Minibinder mutations against a CIA30 family protein

The target is a CIA30 family protein.

Target sequence: MCLNDEIIIFDKDNNTQNWYVVNDTVMGGISTSAVKINDKGNLIFSGKVSTENNGGFSMTRMPIAIGLNKQHSKIVLKVKGDGKQYQLRLKSNESQRYSYVQAFRTNTQEQEITLPLTGFYPTFRGRKLNFGNFSDNQIEEVAILIGNKKDEDFSLEIIKIAIQ

Starting binder sequence: NLNEQIRLTRNELRKILEREVPSLGEPNDEMFYDIVSRVPGIRYDPKTREFVLTRAQLRRAIEYGKQGPHQ

Predicted structure:
């Protein structure tokens, strides 16, 4: 049961915001992917990651405007995955160049995954930065990335993203 | 000639960035994505596995590579 002061980033009743895809094609990769809303109102992020031509990732992003208070401590994901590892990425400010990152692994059934906000570590250009994990009072971007250094088909159904 | 079109393999471009921007350290895929995607007009030829760019675009890539996470 979800407790007080929940912020819904995404669910079937809050699914009209624009998610967009960013792939390794900007650096010569050939990964392909798409996002869509299925019949249940859930977000489907799916495609093919290829390491060919020195690529190896696919990402989807959504700009948001979320204010946090001291009661908020974690992100709760409800997903149905494919057994693969993904990253959840946050930006406190839309203009910042680094992202706060936390990896999660899915299974092939509907699951709930909890990611503590204090577990999101700052990353720039694929390298961990030497300052503290997420502690800001706002989030202005959320993103999901797959990049496991191998060729793979992927499909992730996102049912709910919330802050608790 | 800044408008001269040049061709660089990924390894050649990596070596240039590593030499000109030593603060990058060892280049990785996310670093290439971050730098190359910010310079409009750089193309990739998948048949020859080369980036196709002008010297002006290479200069811009080097300049962007020098910028840190807070710039």
């Amino acid at each position: 049961m979800c407790l007080n002061d929940e912020i819904i980033i995404f669910d079937k009743d809050n699914n009209t915001q624009n998610w967009y895809v960013v792939n390794d094609t900007v650096m010569g990769g050939i990964s392909t992917s798409a996002v869509k809303i299925n019949d249940k109102g859930n977000l489907i992020f799916s495609g093919k990651v290829s390491t060919e031509n020195n690529g190896g990732f696919s990402m989807t992003r959504m700009p948001i405007a979320i204010g946090l208070n001291k009661q908020h401590s974690k992100i709760v994901l409800k997903v149905k995955g494919d057994g693969k590892q993904y990253q959840l990425r946050l930006k406190s400010n839309e203009s910042q160049r680094y992202s706060y990152v936390q990896a999660f692994r899915t299974n092939t059934q509907e699951q709930e995954i909890t990611l503590p906000l204090t577990g999101f570590y700052p990353t720039f250009r694929g390298r961990k930065l030497n300052f503290g994990n997420f502690s800001d009072n706002q989030i202005e971007e959320v993103a999901i990335l797959i990049g496991n250094k191998k060729d793979e088909d992927f499909s992730l159904e996102i049912i709910k993203i919330a802050i608790q | 000639n800044l408008n001269e079109q040049i061709r660089l393999t990924r390894n050649e471009l990596r070596k240039i960035l590593e030499r000109e921007v030593p603060s990058l350290g060892e280049p990785n895929d996310e670093m290439f994505y971050d730098i190359v995607s910010r310079v409009p007009g750089i193309r990739y030829d998948p048949k020859t596995r080369e980036f196709v760019l002008t010297r002006a675009q290479l200069r811009r890539a080097i300049e962007y590579g020098k910028q840190g996470p807070h710039q």

Every binding outcome here is computed from a predicted structure of the interface, and neither is measured.

Trial 1. The starting design, our first baseline, receives two loop mutations, Gly25Trp and Gln71Tyr. Binder Gly25 only grazes target Arg127, and binder Gln71 only grazes target Arg97. The pair is expected to hurt binding and is dropped. The variant cannot be placed reliably on the target. Large aromatic side chains may suit these loop positions poorly, but their separate effects are unknown.

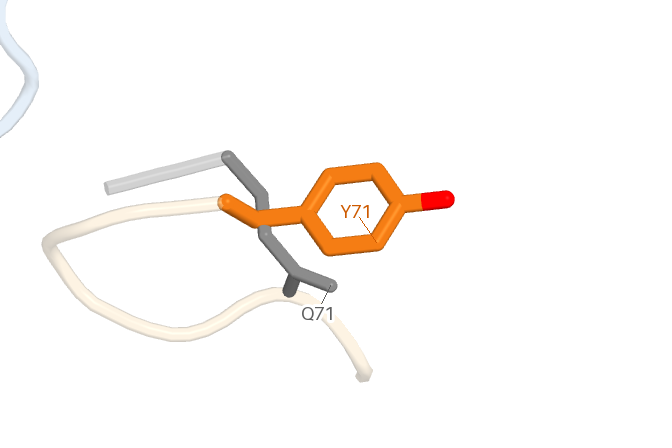
Gln71Tyr, with the old side chain gray and the new one orange; target residues, blue in other close-ups, are too distant to be drawn. Here and below, any dashes link polar atoms that lie close in one sampled model; the text follows the consensus of the predictions, so the two can differ.

Trial 2. Gly68Met adds a long, nonpolar side chain to a binder loop where glycine brushes target Arg97 and Phe124. This is predicted to hurt, so the baseline stands. No dependable bound structure emerges. Glycine takes little room and permits unusual backbone angles, and either property could matter here.

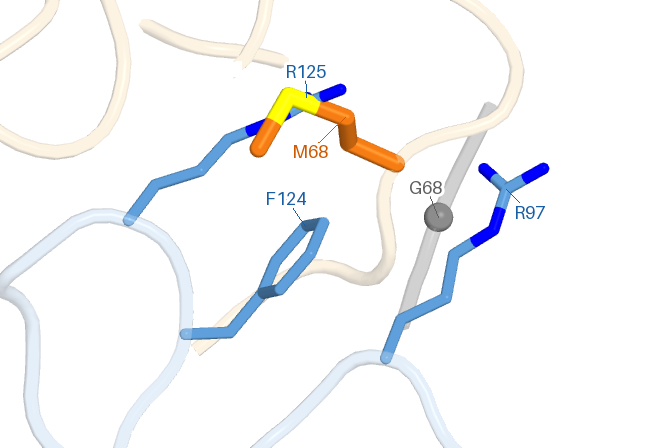
Gly68Met, overlaid on the baseline's pose, with target Arg97, Phe124 and Arg125.

Trial 3. Gly68Gln puts a polar side chain in place of the same glycine, at the edge of target Arg97 and Phe124. It too is expected to hurt, and glycine stays. The binder's placement is again uncertain. Since polar and nonpolar replacements fare alike, size or backbone geometry is a likelier cause than polarity.

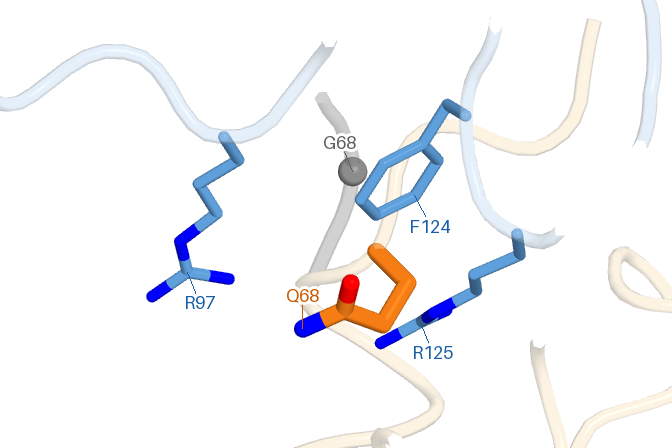
Gly68Gln, overlaid on the baseline's pose, beside target Arg97, Phe124 and Arg125.

Trial 4. Asp29Ala removes a negative charge from the binder's second helix, where the aspartate makes only glancing contact with target Met27, Asn54 and Gly55. The mutation is expected to help and enters the baseline. Binder Ala29 rests against target Gly55 and Phe57. Binder Glu30 also gains contact with that phenylalanine, though it loses a hydrogen bond to the backbone of target Gly126. A methyl group probably suits this close, largely nonpolar surface better than a carboxylate, which is costly to pull out of water.

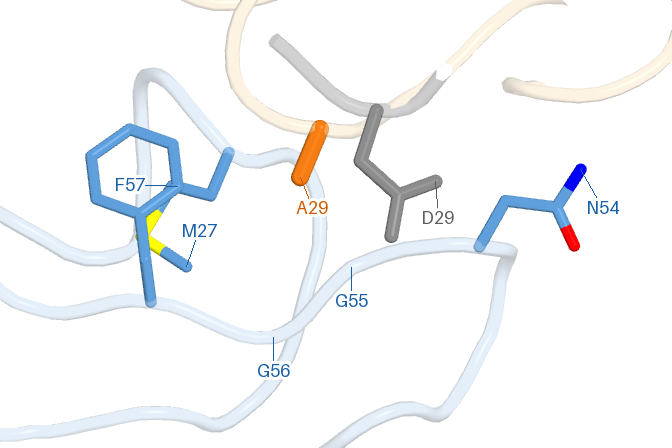
Asp29Ala with target Met27, Asn54, Gly55, Gly56 and Phe57.

Trial 5. Asn28Asp changes a binder loop residue that hydrogen-bonds to the backbone of target Arg125. The prediction is that it hurts, and it is set aside. The aspartate loses that bond, binder Leu24 loses its contacts with target Arg125 and Arg127, and binder Glu30 comes off target Phe57. Asparagine's amide can donate a hydrogen bond, whereas the similarly shaped carboxylate cannot, which may explain the loosening.

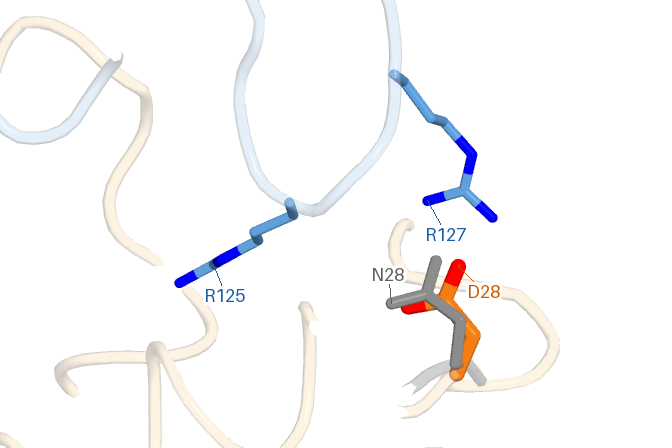
Asn28Asp near target Arg125 and Arg127.

Trial 6. Glu30Ser shortens a residue in the binder's second helix that forms a salt bridge with target Arg89 and lies against target Phe57, Arg125 and Gly126. It is expected to hurt greatly, so glutamate remains. There is no trustworthy bound structure to inspect, but serine is uncharged and probably too short to replace those interactions.

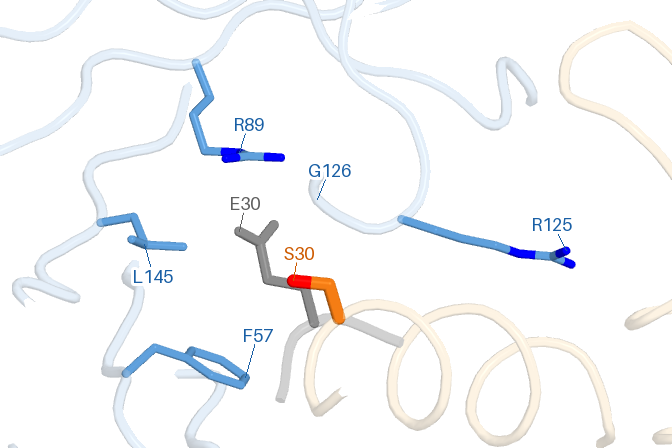
Glu30Ser with target Phe57, Arg89, Arg125, Gly126 and Leu145.

Trial 7. Tyr64His places a smaller ring in the binder's third helix, at a residue whose backbone hydrogen-bonds to target Arg125. Predicted binding is about the same, and the baseline keeps tyrosine. The bond survives, plausibly because it needs no particular side chain. Binder Leu24 stops packing against target Arg125, and binder Gly68 loses a backbone hydrogen bond to target Arg97, with little apparent net cost.

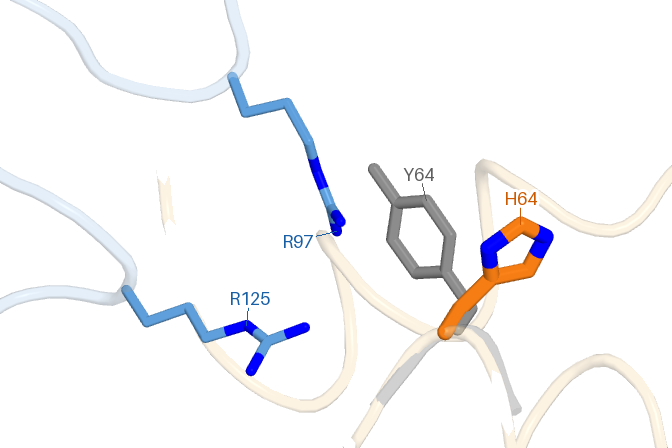
Tyr64His beside target Arg97 and Arg125.

Trial 8. Tyr33Met replaces a ring in the binder's second helix that sits against target Val22, Val26 and Phe57 and hydrogen-bonds to target Arg61. The swap is expected to hurt and is not kept. Methionine retains those nonpolar neighbours and adds target Asn23 and Met27, but the hydrogen bond is gone. Touching more residues apparently does not make up for tyrosine's rigid ring and hydroxyl group.

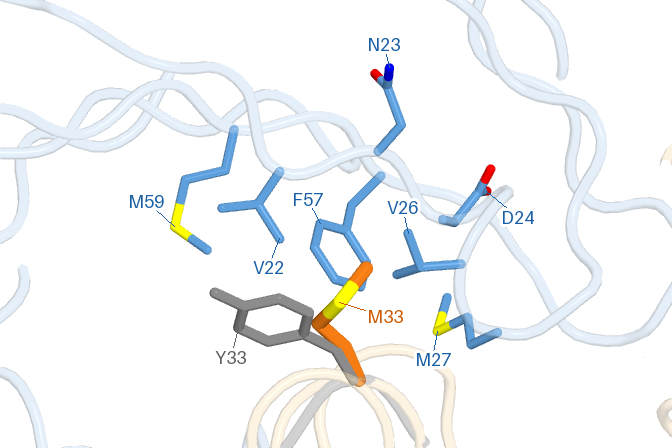
Tyr33Met among target residues including Val22, Asn23, Val26, Met27 and Phe57.

Trial 9. Tyr33Asp puts a short acid in place of the same tyrosine, which spans the target's nonpolar patch and Arg61. This is also predicted to hurt, leaving the baseline unchanged. Aspartate contacts target Met27 and Phe57 but forms no salt bridge with target Arg61, and packing against target Val22 and Val26 disappears. Both replacements suggest that this position benefits from combining nonpolar bulk with a far-reaching polar tip.

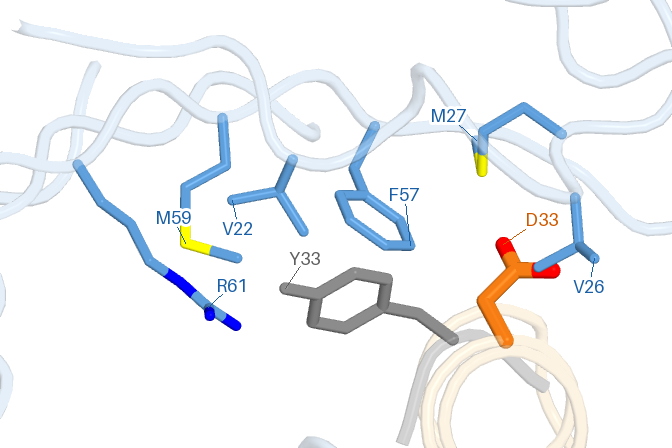
Tyr33Asp with target Val22, Val26, Met27, Phe57, Met59 and Arg61.

Trial 10. Ile35Asp introduces a charge into the binder's second helix, where isoleucine leans on target Arg125. It is expected to hurt badly and is discarded. The binder has no reliable placement afterward. An acid beside an arginine can look attractive, but arginine also has a hydrocarbon stem, and isoleucine may supply nonpolar packing for it or support the binder's own fold.

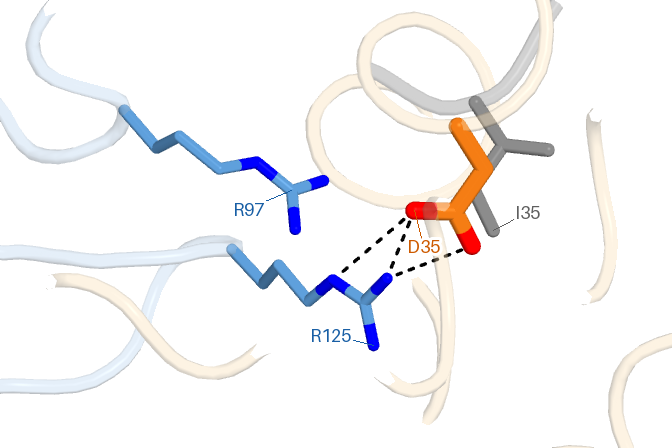
Ile35Asp near target Arg97 and Arg125.

Trial 11. Asp34Trp changes the neighbouring binder residue, which forms salt bridges with target Arg97 and Arg125 and fits against target Phe124 and Arg125. The prediction is that it hurts severely, so aspartate stays. New contacts cannot be assigned with confidence. Tryptophan removes the charge that paired with both arginines and adds considerable bulk, and either change could be responsible.

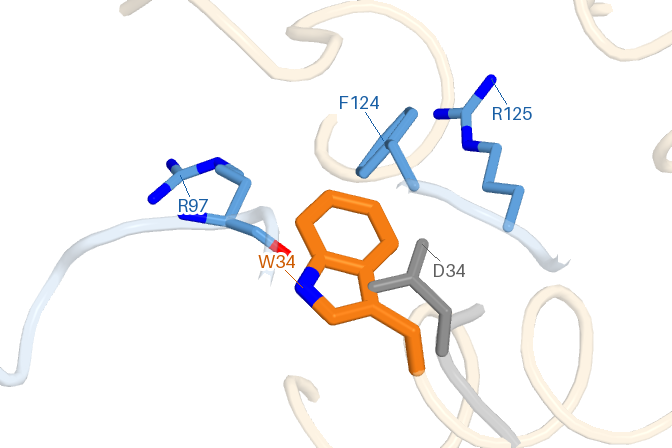
Asp34Trp with target Arg97, Phe124 and Arg125.

Trial 12. Tyr64Val puts a small, branched side chain on the binder residue whose backbone bonds to target Arg125. Valine is expected to help, and it joins Ala29 in the baseline. The backbone bond persists, and binder Val36 gains contact with target Met27. The same contacts are lost as with histidine in trial 7. Valine may let the helices settle differently, though its own contacts do not explain the gain.

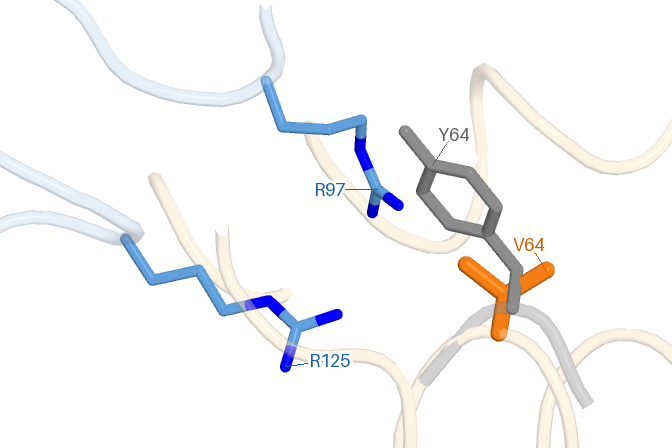
Tyr64Val beside target Arg97 and Arg125.

Trial 13. Pro27Val and His70Phe alter two binder loops. The proline has no consistent target contact, while the histidine lies against target Tyr98 and Phe131. Together they are predicted to help, and both are carried forward. The backbone of binder Val27 now hydrogen-bonds to target Asn54, and binder Phe70 keeps the aromatic partners. Binder Arg14, Met31 and Tyr33 gain contact with target Asn54, Arg127 and Met27, respectively, while binder Arg10 leaves target Asn54 and binder Glu26 loses its bond to target Arg127. Valine has a backbone NH that proline lacks, and phenylalanine is more hydrophobic than histidine, so either or both could contribute.

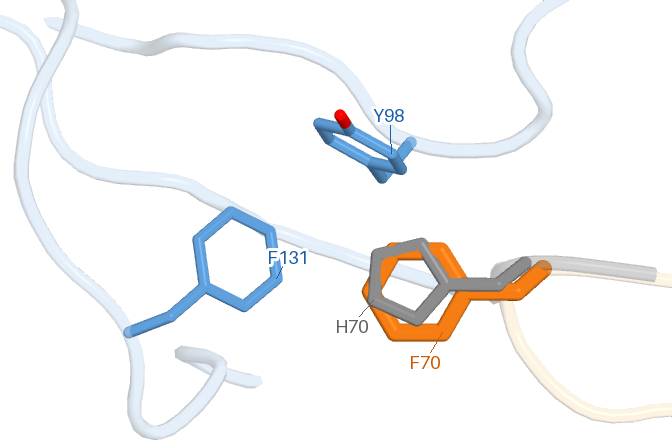
His70Phe with target Tyr98 and Phe131.

Trial 14. Gly68Pro constrains the binder loop where glycine skims target Arg97 and Phe124. It is expected to hurt greatly and is dropped. Proline makes equally faint contact, and neighbouring binder Gln67 loses its backbone hydrogen bond to target Arg125. Taken with methionine and glutamine, this suggests that the loop needs a shape that glycine adopts most easily.

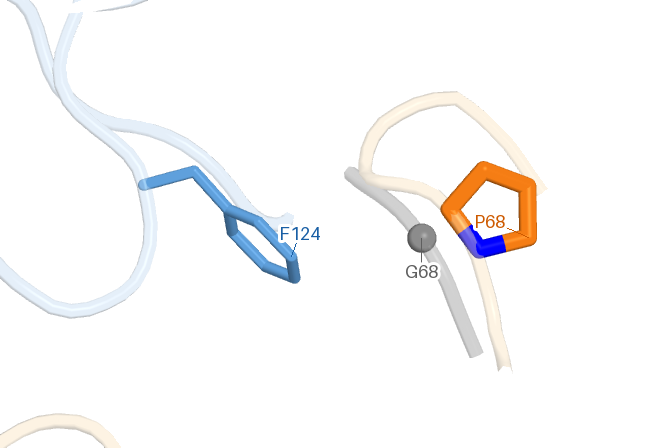
Gly68Pro next to target Phe124.

Trial 15. Met31Val and Tyr44Phe come together. Binder Met31, in the second helix, contacts target Arg125 and Arg127, while binder Tyr44, in a strand, rests on target Gly28. The combination is predicted to hurt a great deal, and neither mutation is kept. Phenylalanine preserves the contact with target Gly28, but valine no longer reaches target Arg127. Among other shifts, binder Glu30 and Tyr33 lose packing against target Phe57 and Met27, respectively. Losing methionine's reach is a plausible cause, although the missing tyrosine hydroxyl cannot be ruled out.

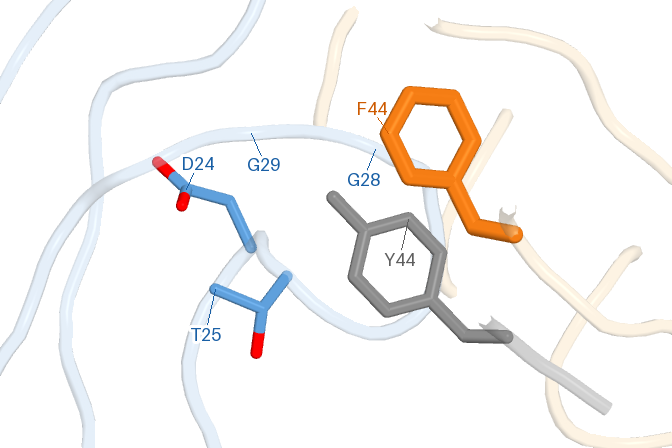
Tyr44Phe with target Asp24, Thr25, Gly28 and Gly29.

Trial 16. Ala29Met enlarges the binder side chain nestled against target Gly55 and Phe57. This is expected to hurt substantially, so alanine remains. Methionine adds contacts with target Met27 and Gly56, but binder Leu24 and Val27 lose their backbone hydrogen bonds to target Arg127 and Asn54, respectively. The extra bulk probably displaces the preceding loop. Alanine's advantage over both aspartate and methionine points to a site suited to something small and uncharged.

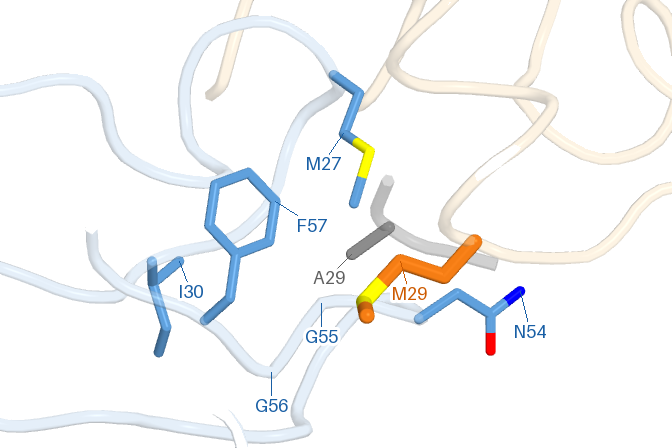
Ala29Met among target Met27, Ile30, Asn54, Gly55, Gly56 and Phe57.

Trial 17. Arg14Asn shortens and neutralizes a residue in the binder's first helix that touches target Asn54. It is expected to make little difference, and the baseline keeps arginine. Asparagine only just reaches target Asn53, and binder Ile35 loses its packing against target Arg125. The arginine's contact thus seems dispensable, and the damage in trial 10 may owe more to added charge or a disturbed fold than to lost contact.

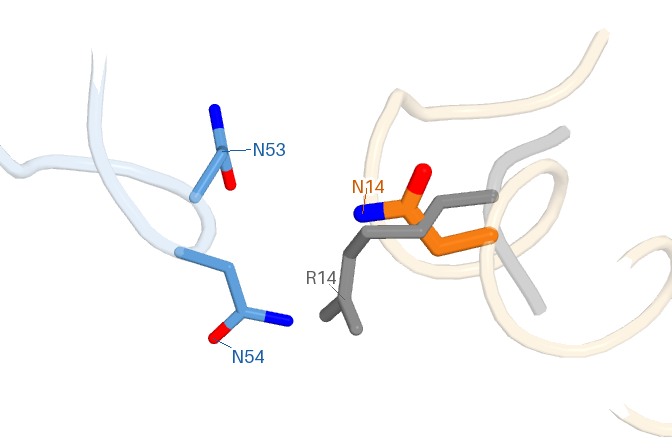
Arg14Asn near target Asn53 and Asn54.

Trial 18. Val27His is paired with Glu30Asp. Binder Val27 bonds through its backbone to target Asn54, while binder Glu30 forms the salt bridge with target Arg89 and contacts target Phe57, Arg125 and Gly126. The pair is expected to hurt severely and is not adopted. No convincing bound arrangement is found. Aspartate keeps the charge but is one carbon shorter, so insufficient reach would fit both this result and the serine result, though histidine may also contribute.

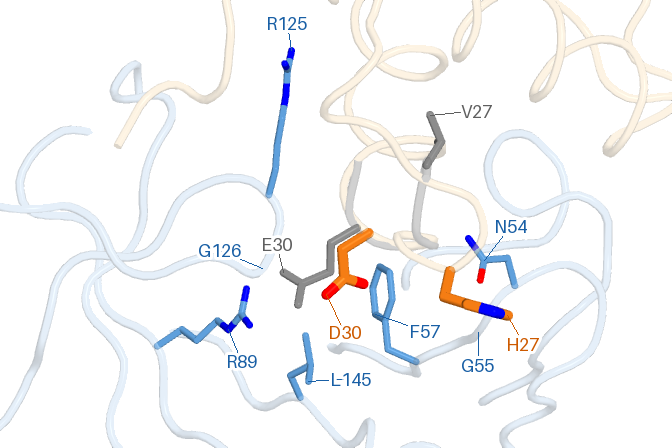
Glu30Asp and Val27His, overlaid on the baseline's pose, with target residues including Asn54, Phe57, Arg89 and Arg125.

The best design overall is the baseline from trial 13, carrying Pro27Val, Asp29Ala, Tyr64Val and His70Phe. It is predicted to bind far better than the start, and its interface is modelled with confidence.

Final binder sequence: NLNEQIRLTRNELRKILEREVPSLGEVNAEMFYDIVSRVPGIRYDPKTREFVLTRAQLRRAIEVGKQGPFQ

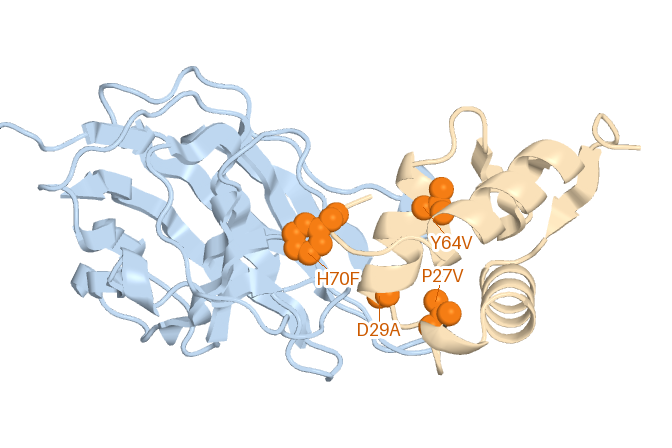
The final complex, with the target pale blue, the binder pale orange and the side chains that differ from the start shown as orange spheres.

Against this target, the predictions favor an interface built around the binder's second helix. It presents a long acid, Glu30, to target Arg89, and another acid, Asp34, to target Arg97 and Arg125. Small binder Ala29 fits against target Gly55 and Phe57, while binder Tyr33 covers target Val22, Met27 and Phe57 and bonds to target Arg61. Nonpolar binder Met31 and Ile35 lie along target Arg125, although the evidence for methionine comes only from a paired mutation.

Outside that helix, the predictions favor valine over the rings tried at binder position 64, and glycine at 68, in a stretch whose backbone bonds to target Arg125. They also favor binder Val27 and Phe70 as a pair, offering a backbone bond to target Asn54 and an aromatic ring to target Tyr98 and Phe131. In the binder, they disfavor shortening Glu30, trading Asp34 for a bulky neutral residue, removing the Tyr33 ring, crowding position 29 and replacing Gly68. Despite the site's many arginines, they also disfavor aspartate at binder positions 28, 29, 33 and 35: negative charge appears useful where it is placed to form a salt bridge.